Target: Spore coat protein U/FanG domain-containing protein.

Target sequence: MCAASSAGAQSFAYSGNATLGVRVVIANLCSAGSAGAGSTAIAFGKLDFGTHASLSSALSGRGGAGQAGIRVQCAVGVPYRVVLGAGDNDAGPQRRLKGPSGAFVRYGLYSDASLSRPWTEAAPVARAGTGAEEVIPVYAAIEPQATPAAGVYRDTVKVTIQW

Starting antibody Fv (numbered sequentially along each chain, with H: for heavy, L: for light and no prefix for target residues): VH: QVQLVESGGGVVQPGRSLRLSCAASGFTVSSYNMHWIRQSPGKGLEWVAIINAKFNIQYYADSVKGRFTISRDNSKNTLYLQMNSLRAEDTAVYYCAKSIGKGKDSLGYMDVWGQGTTVTVSS VL: DIQMTQSPSTLSTSVGDRVTITCRASQSVEDYLAWYQQKPGKAPKLLIYKASTLQSGVPSRFSGSGSGTEFTLTISSLQPDDFATYYCQQDSSDVTFGQGTKLEIK

Predicted structure:
């Protein structure tokens, strides 16, 4: 029940004592983004490479504050990891955007601006909570490759936050 | 004998443009991630831009995105920074720098720096 | 943005002293941290990368340690050539620098 520390009334002919227990339970150490209305999934937005006539040159994208950044809030000092899935259209470790007639565009996701650390299922990003919402940027590239049929090329990547 | 030498700095009015050059010797610019970093008394060292060796992809600090363009000319072994719509807060010494490691083994640490070129933006 | 905060801002010291400079990150950067030395009118010079790896040609009196959010640069016995400003830099996602620690003659 409750444990009370009473400082006060003394020297009554008779007195009853009670204890007051004080408790707080901290249950959720981390939270991530927000799901859309009526959704059970967390959505961090869209990373869009834009519209192009060919893939003869590399294309870049970046998710961050405002768009496609991974949003995490963990209690101060709580270690956590962010895992990016292979996407819906992968070929082994290679992520792909899927277009019309089953054509694909290969792409990569990275944790750094130097594009030196592929952000794969085997290579999660480790952070520590600050108590506030943090936005973790995602860097993306499409290497030069054969230009596929015209159309819209899409993929969806699952984000898992572990703590 | 690895060296980077910047040039093209100067005094300009707000809203004007400058192009900085960074001539490299002793290594091939196209083999390494290359950076521009600037330094000012008020803001210290600030990363500005990278051009990735493997992909030829560029990223920019938010403060310069849309105004600055990093590029290179591999035939001249030279890195460039085109700076448009200059603002007073762009006043700094500008360094070009080479990342450690080649291509996909590159790390985001700068092992070779130029001596710097000064850009002053004032009315 | 990951903020890098160095302490102290200025350190007065003497030749032969053991010097430590601290760099704190606003969130974990794992071991993606470098230290640079800069003398007046000169560009920064890389000393240490990946938190503890000494760059080629850097004297062994320099060492780095730490991981996560807290890092230390140590100079075991200060030499006259070591009076300079020291910067930390993280490479966890983007690149940001600390504000610097100036090492002065006492």
């Amino acid at each position: 029940m409750c444990a009370a520390s009473s400082a006060g009334a003394q020297s009554f002919a008779y007195s009853g004592n009670a204890t007051l227990g004080v408790r707080v339970v901290i249950a959720n150490l981390c939270s991530a983004g927000s799901a859309g209305a009526g959704s059970t999934a967390i959505a961090f937005g869209k990373l869009d490479f834009g519209t192009h006539a060919s893939l003869s040159s590399a294309l870049s994208g970046r998710g961050g504050a405002g768009q496609a950044g991974i949003r995490v809030q963990c209690a101060v000092g709580v270690p956590y990891r962010v895992v990016l899935g292979a996407g819906d259209n992968d070929a082994g470790p290679q992520r792909r955007l899927k277009g019309p007639s089953g054509a694909f565009v290969r792409y990569g996701l990275y944790s750094d601006a130097s594009l030196s650390r592929p952000w794969t299922e085997a290579a999660p990003v480790a952070r520590a909570g600050t108590g506030a919402e943090e936005v973790i940027p995602v860097y993306a590239a499409i290497e030069p490759q054969a230009t596929p049929a015209a159309g819209v090329y899409r993929d969806t990547v699952k984000v898992t936050i572990q703590w | 004998q690895v060296q980077l030498v910047e040039s093209g700095g100067g005094v300009v009015q707000p809203g004007r443009s400058l192009r900085l050059s960074c001539a490299a010797s002793g290594f091939t610019v196209s083999s390494y991630n290359m950076h521009w970093i600037r330094q000012s008394p008020g803001k210290g060292l600030e990363w500005v831009a990278i051009i990735n060796a493997k992909f030829n992809i560029q990223y920019y600090a938010d403060s310069v995105k849309g105004r600055f363009t990093i590029s290179r000319d591999n035939s001249k072994n030279t890195l460039y920074l085109q700076m448009n719509s200059l603002r007073a807060e762009d006043t700094a010494v500008y360094y070009c720098a080479k990342s450690i490691g080649k291509g996909k083994d590159s790390l985001g640490y700068m092992d070779v720096w130029g001596q710097g070129t000064t850009v002053t933006v004032s009315s | 943005d990951i903020q890098m905060t160095q302490s102290p801002s200025t350190l007065s010291t003497s030749v032969g002293d053991r010097v430590t400079i601290t760099c704190r990150a606003s969130q974990s950067v794992e071991d993606y941290l470098a230290w640079y030395q800069q003398k007046p009118g000169k560009a920064p010079k890389l000393l240490i990368y990946k938190a503890s790896t000494l760059q080629s040609g850097v004297p062994s009196r320099f060492s780095g340690s730490g991981s996560g959010t807290e890092f230390t640069l140590t100079i075991s016995s200060l030499q006259p050539d070591d009076f300079a400003t020291y910067y930390c830099q993280q490479d966890s996602s983007d690149v940001t620098f600390g504000q610097g620690t100036k090492l002065e003659i006492k």

The structures and binding effects described here are computed predictions, however plausible, and none has been measured.

## Design 1: L:Y32 and L:S93

With L:Y32→W in CDR-L1 and L:S93→Y in CDR-L3, predicted binding is greatly reduced. In the starting design, L:Y32 rests against R117, while L:S93 touches P137 and shares a backbone-to-backbone hydrogen bond with A113. Both mutations add bulk, but the complex cannot be modelled reliably, so the cause is unclear. The starting sequence remains the working design.

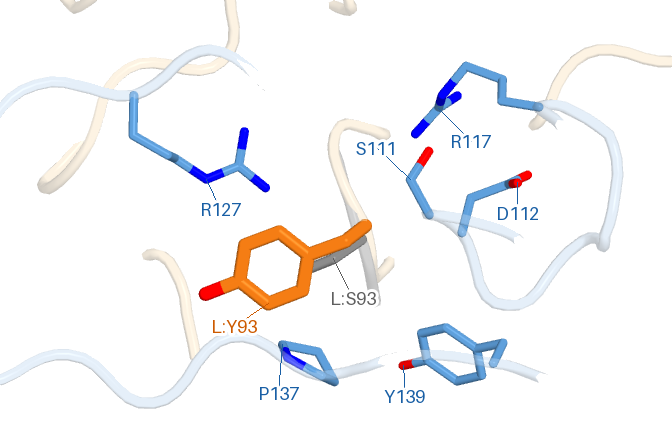
L:S93→Y near R117, R127 and P137, with the old side chain gray, the new one orange and target residues blue. Here and below, any dashes link polar atoms that lie close in one sampled model; some don't hold up in repeat predictions, and the text doesn't count them.

## Design 2: L:S93

On its own, L:S93→Y reduces predicted binding and is not kept. Again the model is too uncertain to show what becomes of the A113 and P137 contacts. Tyrosine is unfavorable in this background, and the larger drop in design 1 suggests that L:Y32→W adds a cost there.

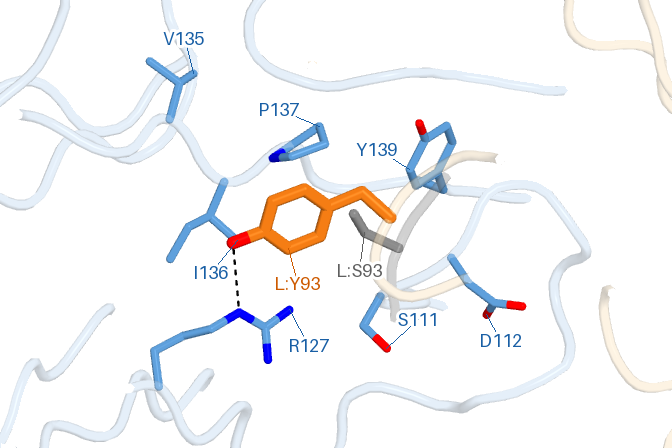
L:S93→Y with R127, I136, P137 and Y139.

## Design 3: H:F55

H:F55→W, in CDR-H2, improves predicted binding. The phenylalanine lies against Y110, L115 and E143, whereas the tryptophan keeps E143 and reaches A58, A141 and P144. Its broader ring plausibly covers these small nonpolar side chains better. Nearby, H:N52 moves its hydrogen bond from the backbone of S114 to that of A113. The mutation enters the working design.

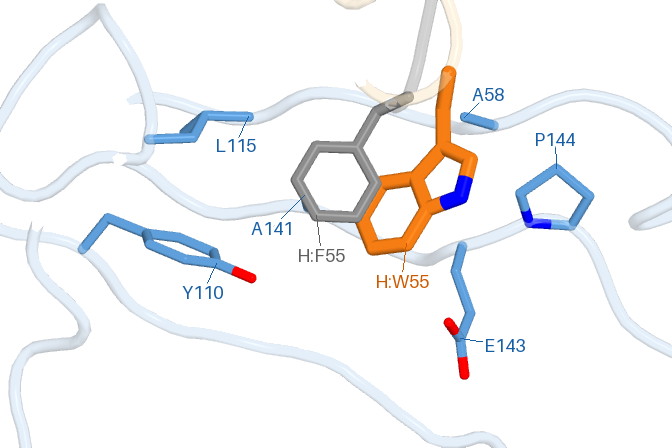
H:F55→W among A58, Y110, L115, A141, E143 and P144.

## Design 4: L:S93

After L:S93→G, predicted binding is essentially unchanged. In the working design the serine sits against P137, while glycine only grazes S111, D112, A113, R117 and Y139. The serine side chain therefore seems to contribute little. With nothing gained by removing it, it stays.

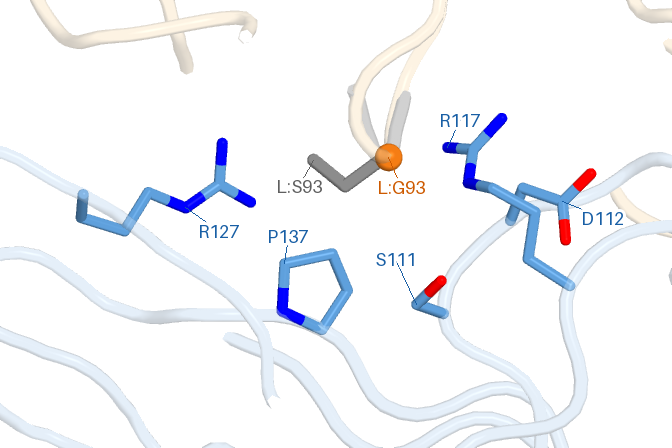
L:S93→G beside S111, D112, R117 and P137.

## Design 5: L:Y32

Mutating L:Y32→V reduces predicted binding. Tyrosine lies against R117, but the shorter valine makes no lasting contact with the target. Aromatic rings pair well with arginine's flat, charged head, so losing that pairing is a likely cause. Elsewhere, hydrogen bonds to Y110, G61 and E134 disappear, although L:Q27 gains one to the backbone of A128. L:Y32 is retained.

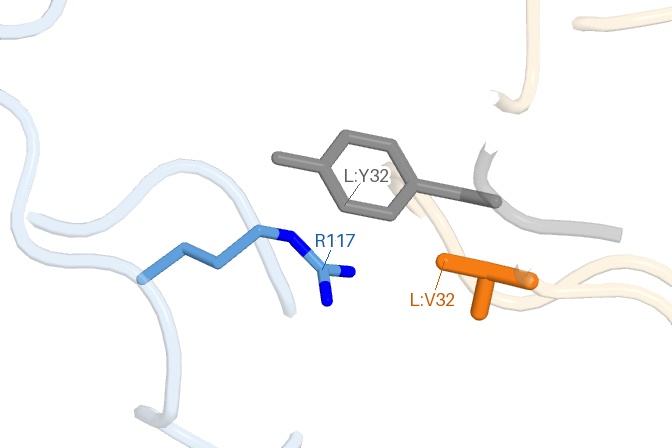
L:Y32→V next to R117.

## Design 6: H:L107 and L:S28

Together, H:L107→S in CDR-H3 and L:S28→D in CDR-L1 improve predicted binding. The leucine has no consistent partner on the target, whereas H:S107 hydrogen-bonds to S114 through its backbone, as its neighbor H:G108 now does too.

L:S28 simply rests against R127 and A128. The aspartate still touches R127, bonds to it through its own backbone, and also bonds to the backbone of A128. L:E30 gains a salt bridge to R127, while L:Q27 loses its bond to E134. A more acidic loop plausibly suits this arginine, but the effects of the two mutations cannot be separated. Both are carried forward.

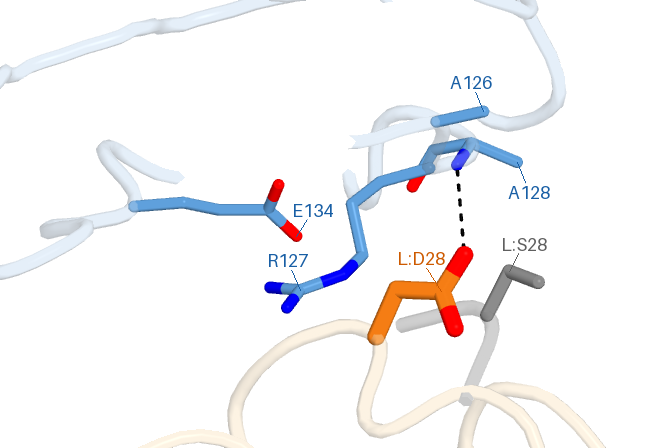
L:S28→D with A126, R127, A128 and E134.

## Design 7: L:D28 and L:S93

The pair L:D28→L and L:S93→H leaves predicted binding about level. Leucine lies along A126, R127 and A128 without the aspartate's hydrogen bonds, and the L:E30 salt bridge is lost. Histidine keeps the serine's contacts and adds hydrogen bonds to R127 and the backbone of S111. Gains at one site may offset losses at the other, or both mutations may be nearly neutral. Neither is adopted.

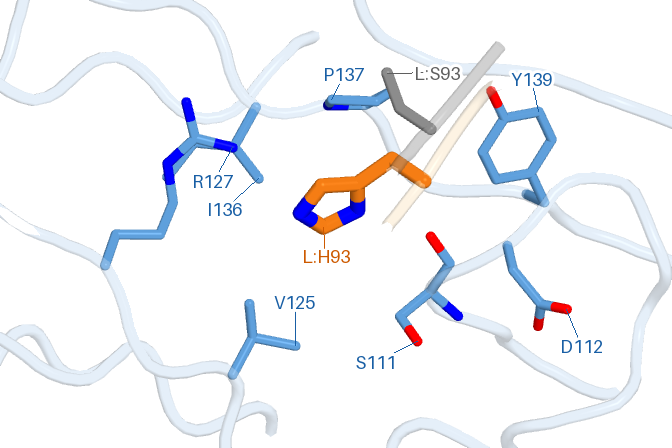
L:S93→H among S111, V125, R127 and P137.

## Design 8: H:N33 and L:S93

When H:N33→T in CDR-H1 is combined with L:S93→I, predicted binding is sharply reduced. Threonine gives up the asparagine's hydrogen bond to the backbone of S114. Isoleucine touches R127 and P137 but lacks the backbone bond to A113, perhaps because its branched side chain constrains the loop. The H:S107 bond to S114 and the L:E30 salt bridge also go. These combined polar losses probably explain the drop, though neither mutation is isolated. Both are discarded.

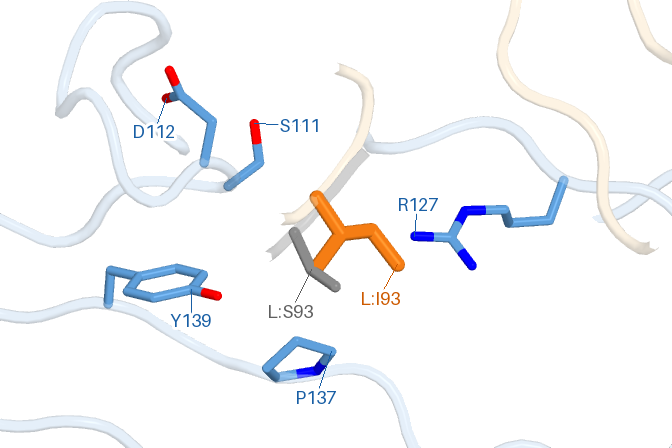
L:S93→I near R127, P137 and Y139.

## Design 9: H:I57

H:I57→T, in CDR-H2, makes no appreciable difference to predicted binding. Isoleucine contacts A58, S60, L115 and A141, and threonine keeps only L115. Hydrogen bonds from H:N33 to S114 and from H:Y59 to G61 vanish as well. The contacts do not explain why these losses are tolerated. The working design keeps isoleucine.

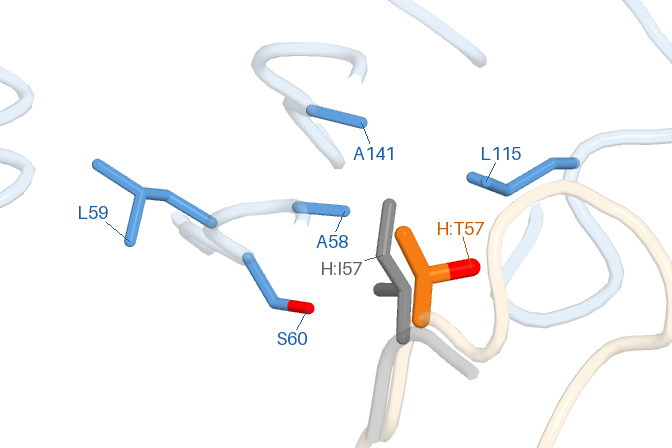
H:I57→T with A58, S60, L115 and A141.

## Design 10: H:W55 and L:D94

With H:W55→M and the CDR-L3 mutation L:D94→W, predicted binding is reduced. Methionine holds A141 and E143 and picks up L115, but lets go of A58 and P144. L:D94 only brushes R62, A113 and Y139, and its replacement settles against A113. Losing the broad ring at H:55 would fit design 3, though removing a negative charge near R62 could also matter. Neither mutation is kept.

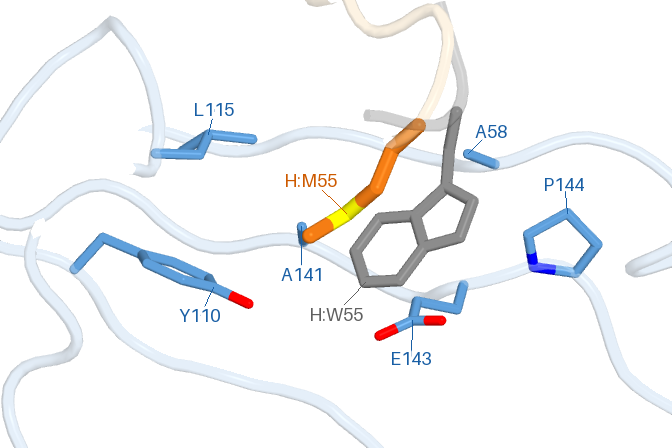
H:W55→M among A58, L115, A141, E143 and P144.

## Design 11: L:S93 and L:V95

Pairing L:S93→Y with L:V95→W in CDR-L3 improves predicted binding. Tyrosine preserves the A113 backbone bond and the P137 contact, extends over V125, R127 and I136, and hydrogen-bonds to R127. Tryptophan lies against A113 and S114, where valine has no stable contact.

The heavy chain adjusts too. H:K104 meets S116, and the H:S107 side chain bonds to S114 and S116, while the bonds to S114 from H:N33 and the CDR-H3 backbone are lost.

The same tyrosine is unfavorable in design 2, so its effect appears to depend on context. L:W95 or the mutations adopted since then may help seat it, but the tryptophan could also supply the gain itself. Both join the working design.

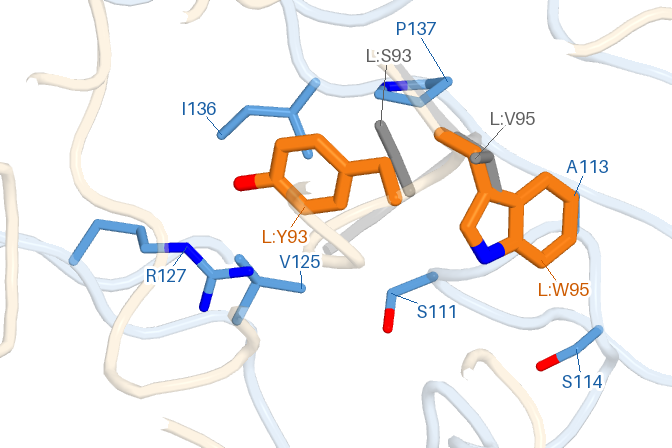
L:S93→Y and L:V95→W with A113, S114, V125, R127, I136 and P137.

## Design 12: H:S107 and L:D28

Introducing H:S107→G with the reversion L:D28→S reduces predicted binding. Glycine has no hydroxyl to bond with S114 and S116, and L:S28 only skims R127 and A128, without the aspartate's hydrogen bonds. H:K104 also loses S116, and L:Y93 loses V125. The result supports design 6, again without showing which position matters more. H:S107 and L:D28 stay.

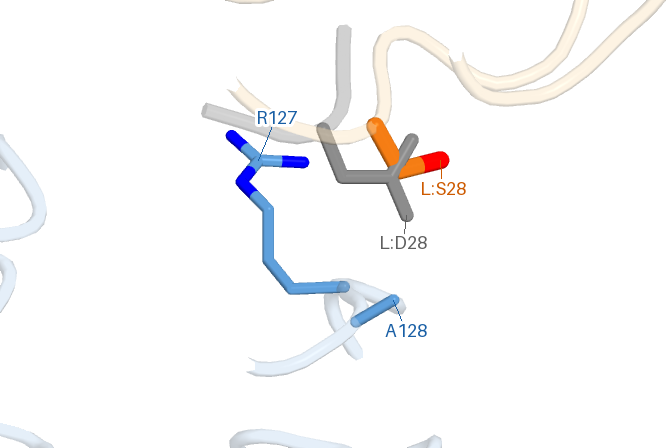
L:D28→S beside R127 and A128.

## Design 13: H:I50

For H:I50→T, in CDR-H2, predicted binding is reduced. Isoleucine presses against S114, and the smaller, more polar threonine does not hold that contact. H:N52 and H:K54 come away from L115, and H:K104 from S116. New hydrogen bonds to S114 and Y110, from H:N33 and H:K54 respectively, apparently do not make up for the looser packing. The mutation is dropped.

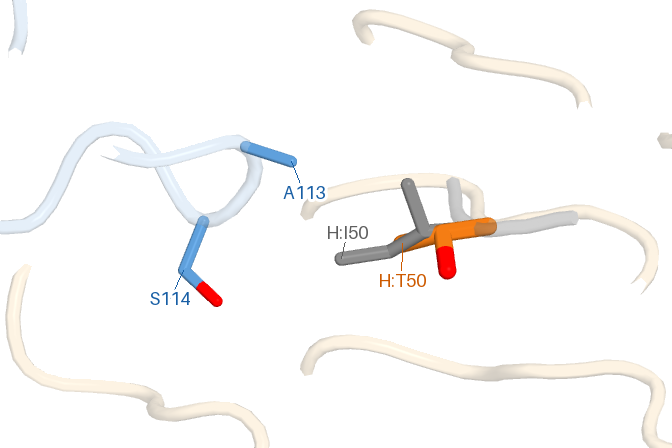
H:I50→T next to A113 and S114.

## Design 14: H:I57

H:I57→W leads to reduced predicted binding. Tryptophan retains S60, L115 and A141 but loses A58. Although H:W55 gains contact with Y110 and L115, H:N52 loses its hold on A113, S114 and L115. Since the smaller threonine is tolerated here, the likely problem is bulk that displaces a neighbor. H:I57 remains.

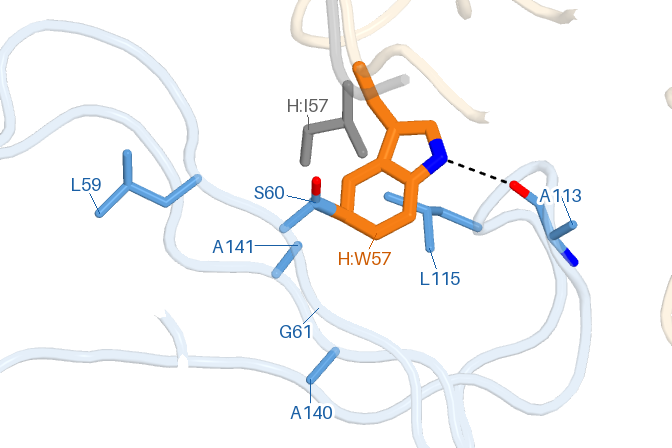
H:I57→W among S60, A113, L115 and A141.

## Final design

Design 11 is the best overall, with predicted binding greatly improved over the start. It carries H:F55→W, H:L107→S, L:S28→D, L:S93→Y and L:V95→W.

Final sequence: VH: QVQLVESGGGVVQPGRSLRLSCAASGFTVSSYNMHWIRQSPGKGLEWVAIINAKWNIQYYADSVKGRFTISRDNSKNTLYLQMNSLRAEDTAVYYCAKSIGKGKDSSGYMDVWGQGTTVTVSS VL: DIQMTQSPSTLSTSVGDRVTITCRASQDVEDYLAWYQQKPGKAPKLLIYKASTLQSGVPSRFSGSGSGTEFTLTISSLQPDDFATYYCQQDSYDWTFGQGTKLEIK

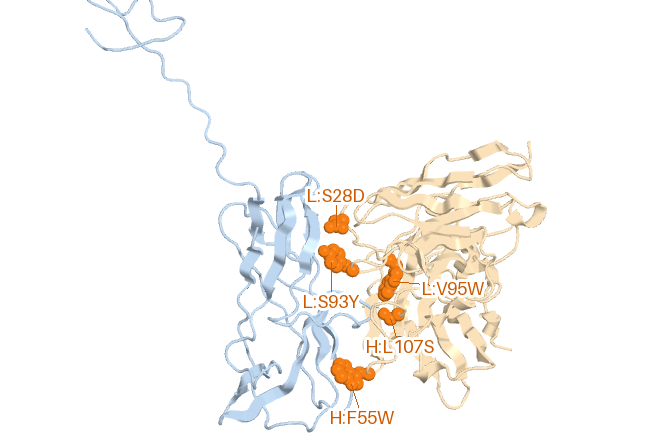
The whole final complex, with the target pale blue, the binder pale orange and side chains that differ from the start as orange spheres.

## What the target wants

The predictions favor a binder that surrounds the target loop from A113 to R117. This takes nonpolar packing from H:I50 and L:W95, hydrogen bonds from H:N52 and H:S107, and a tyrosine at L:32 against R117. The L:D91 salt bridge to R117 and the contacts of H:Y59 also feature in the modelled interface, though neither position is varied.

Beside that loop, the patch of A58, A141, E143 and P144 favors tryptophan at H:55, the only gain traced to a single mutation. Around R127, the models favor acidic residues at L:28 and L:30, along with tyrosine at L:93 when it accompanies L:W95 and the other adopted mutations.

The predictions argue against shrinking L:Y32 to valine or H:I50 to threonine, and against tryptophan at H:57, where isoleucine or threonine serves. They also caution against adding bulk at L:93 in isolation: the larger residues that fare acceptably there come with other mutations and keep the backbone hydrogen bond to A113.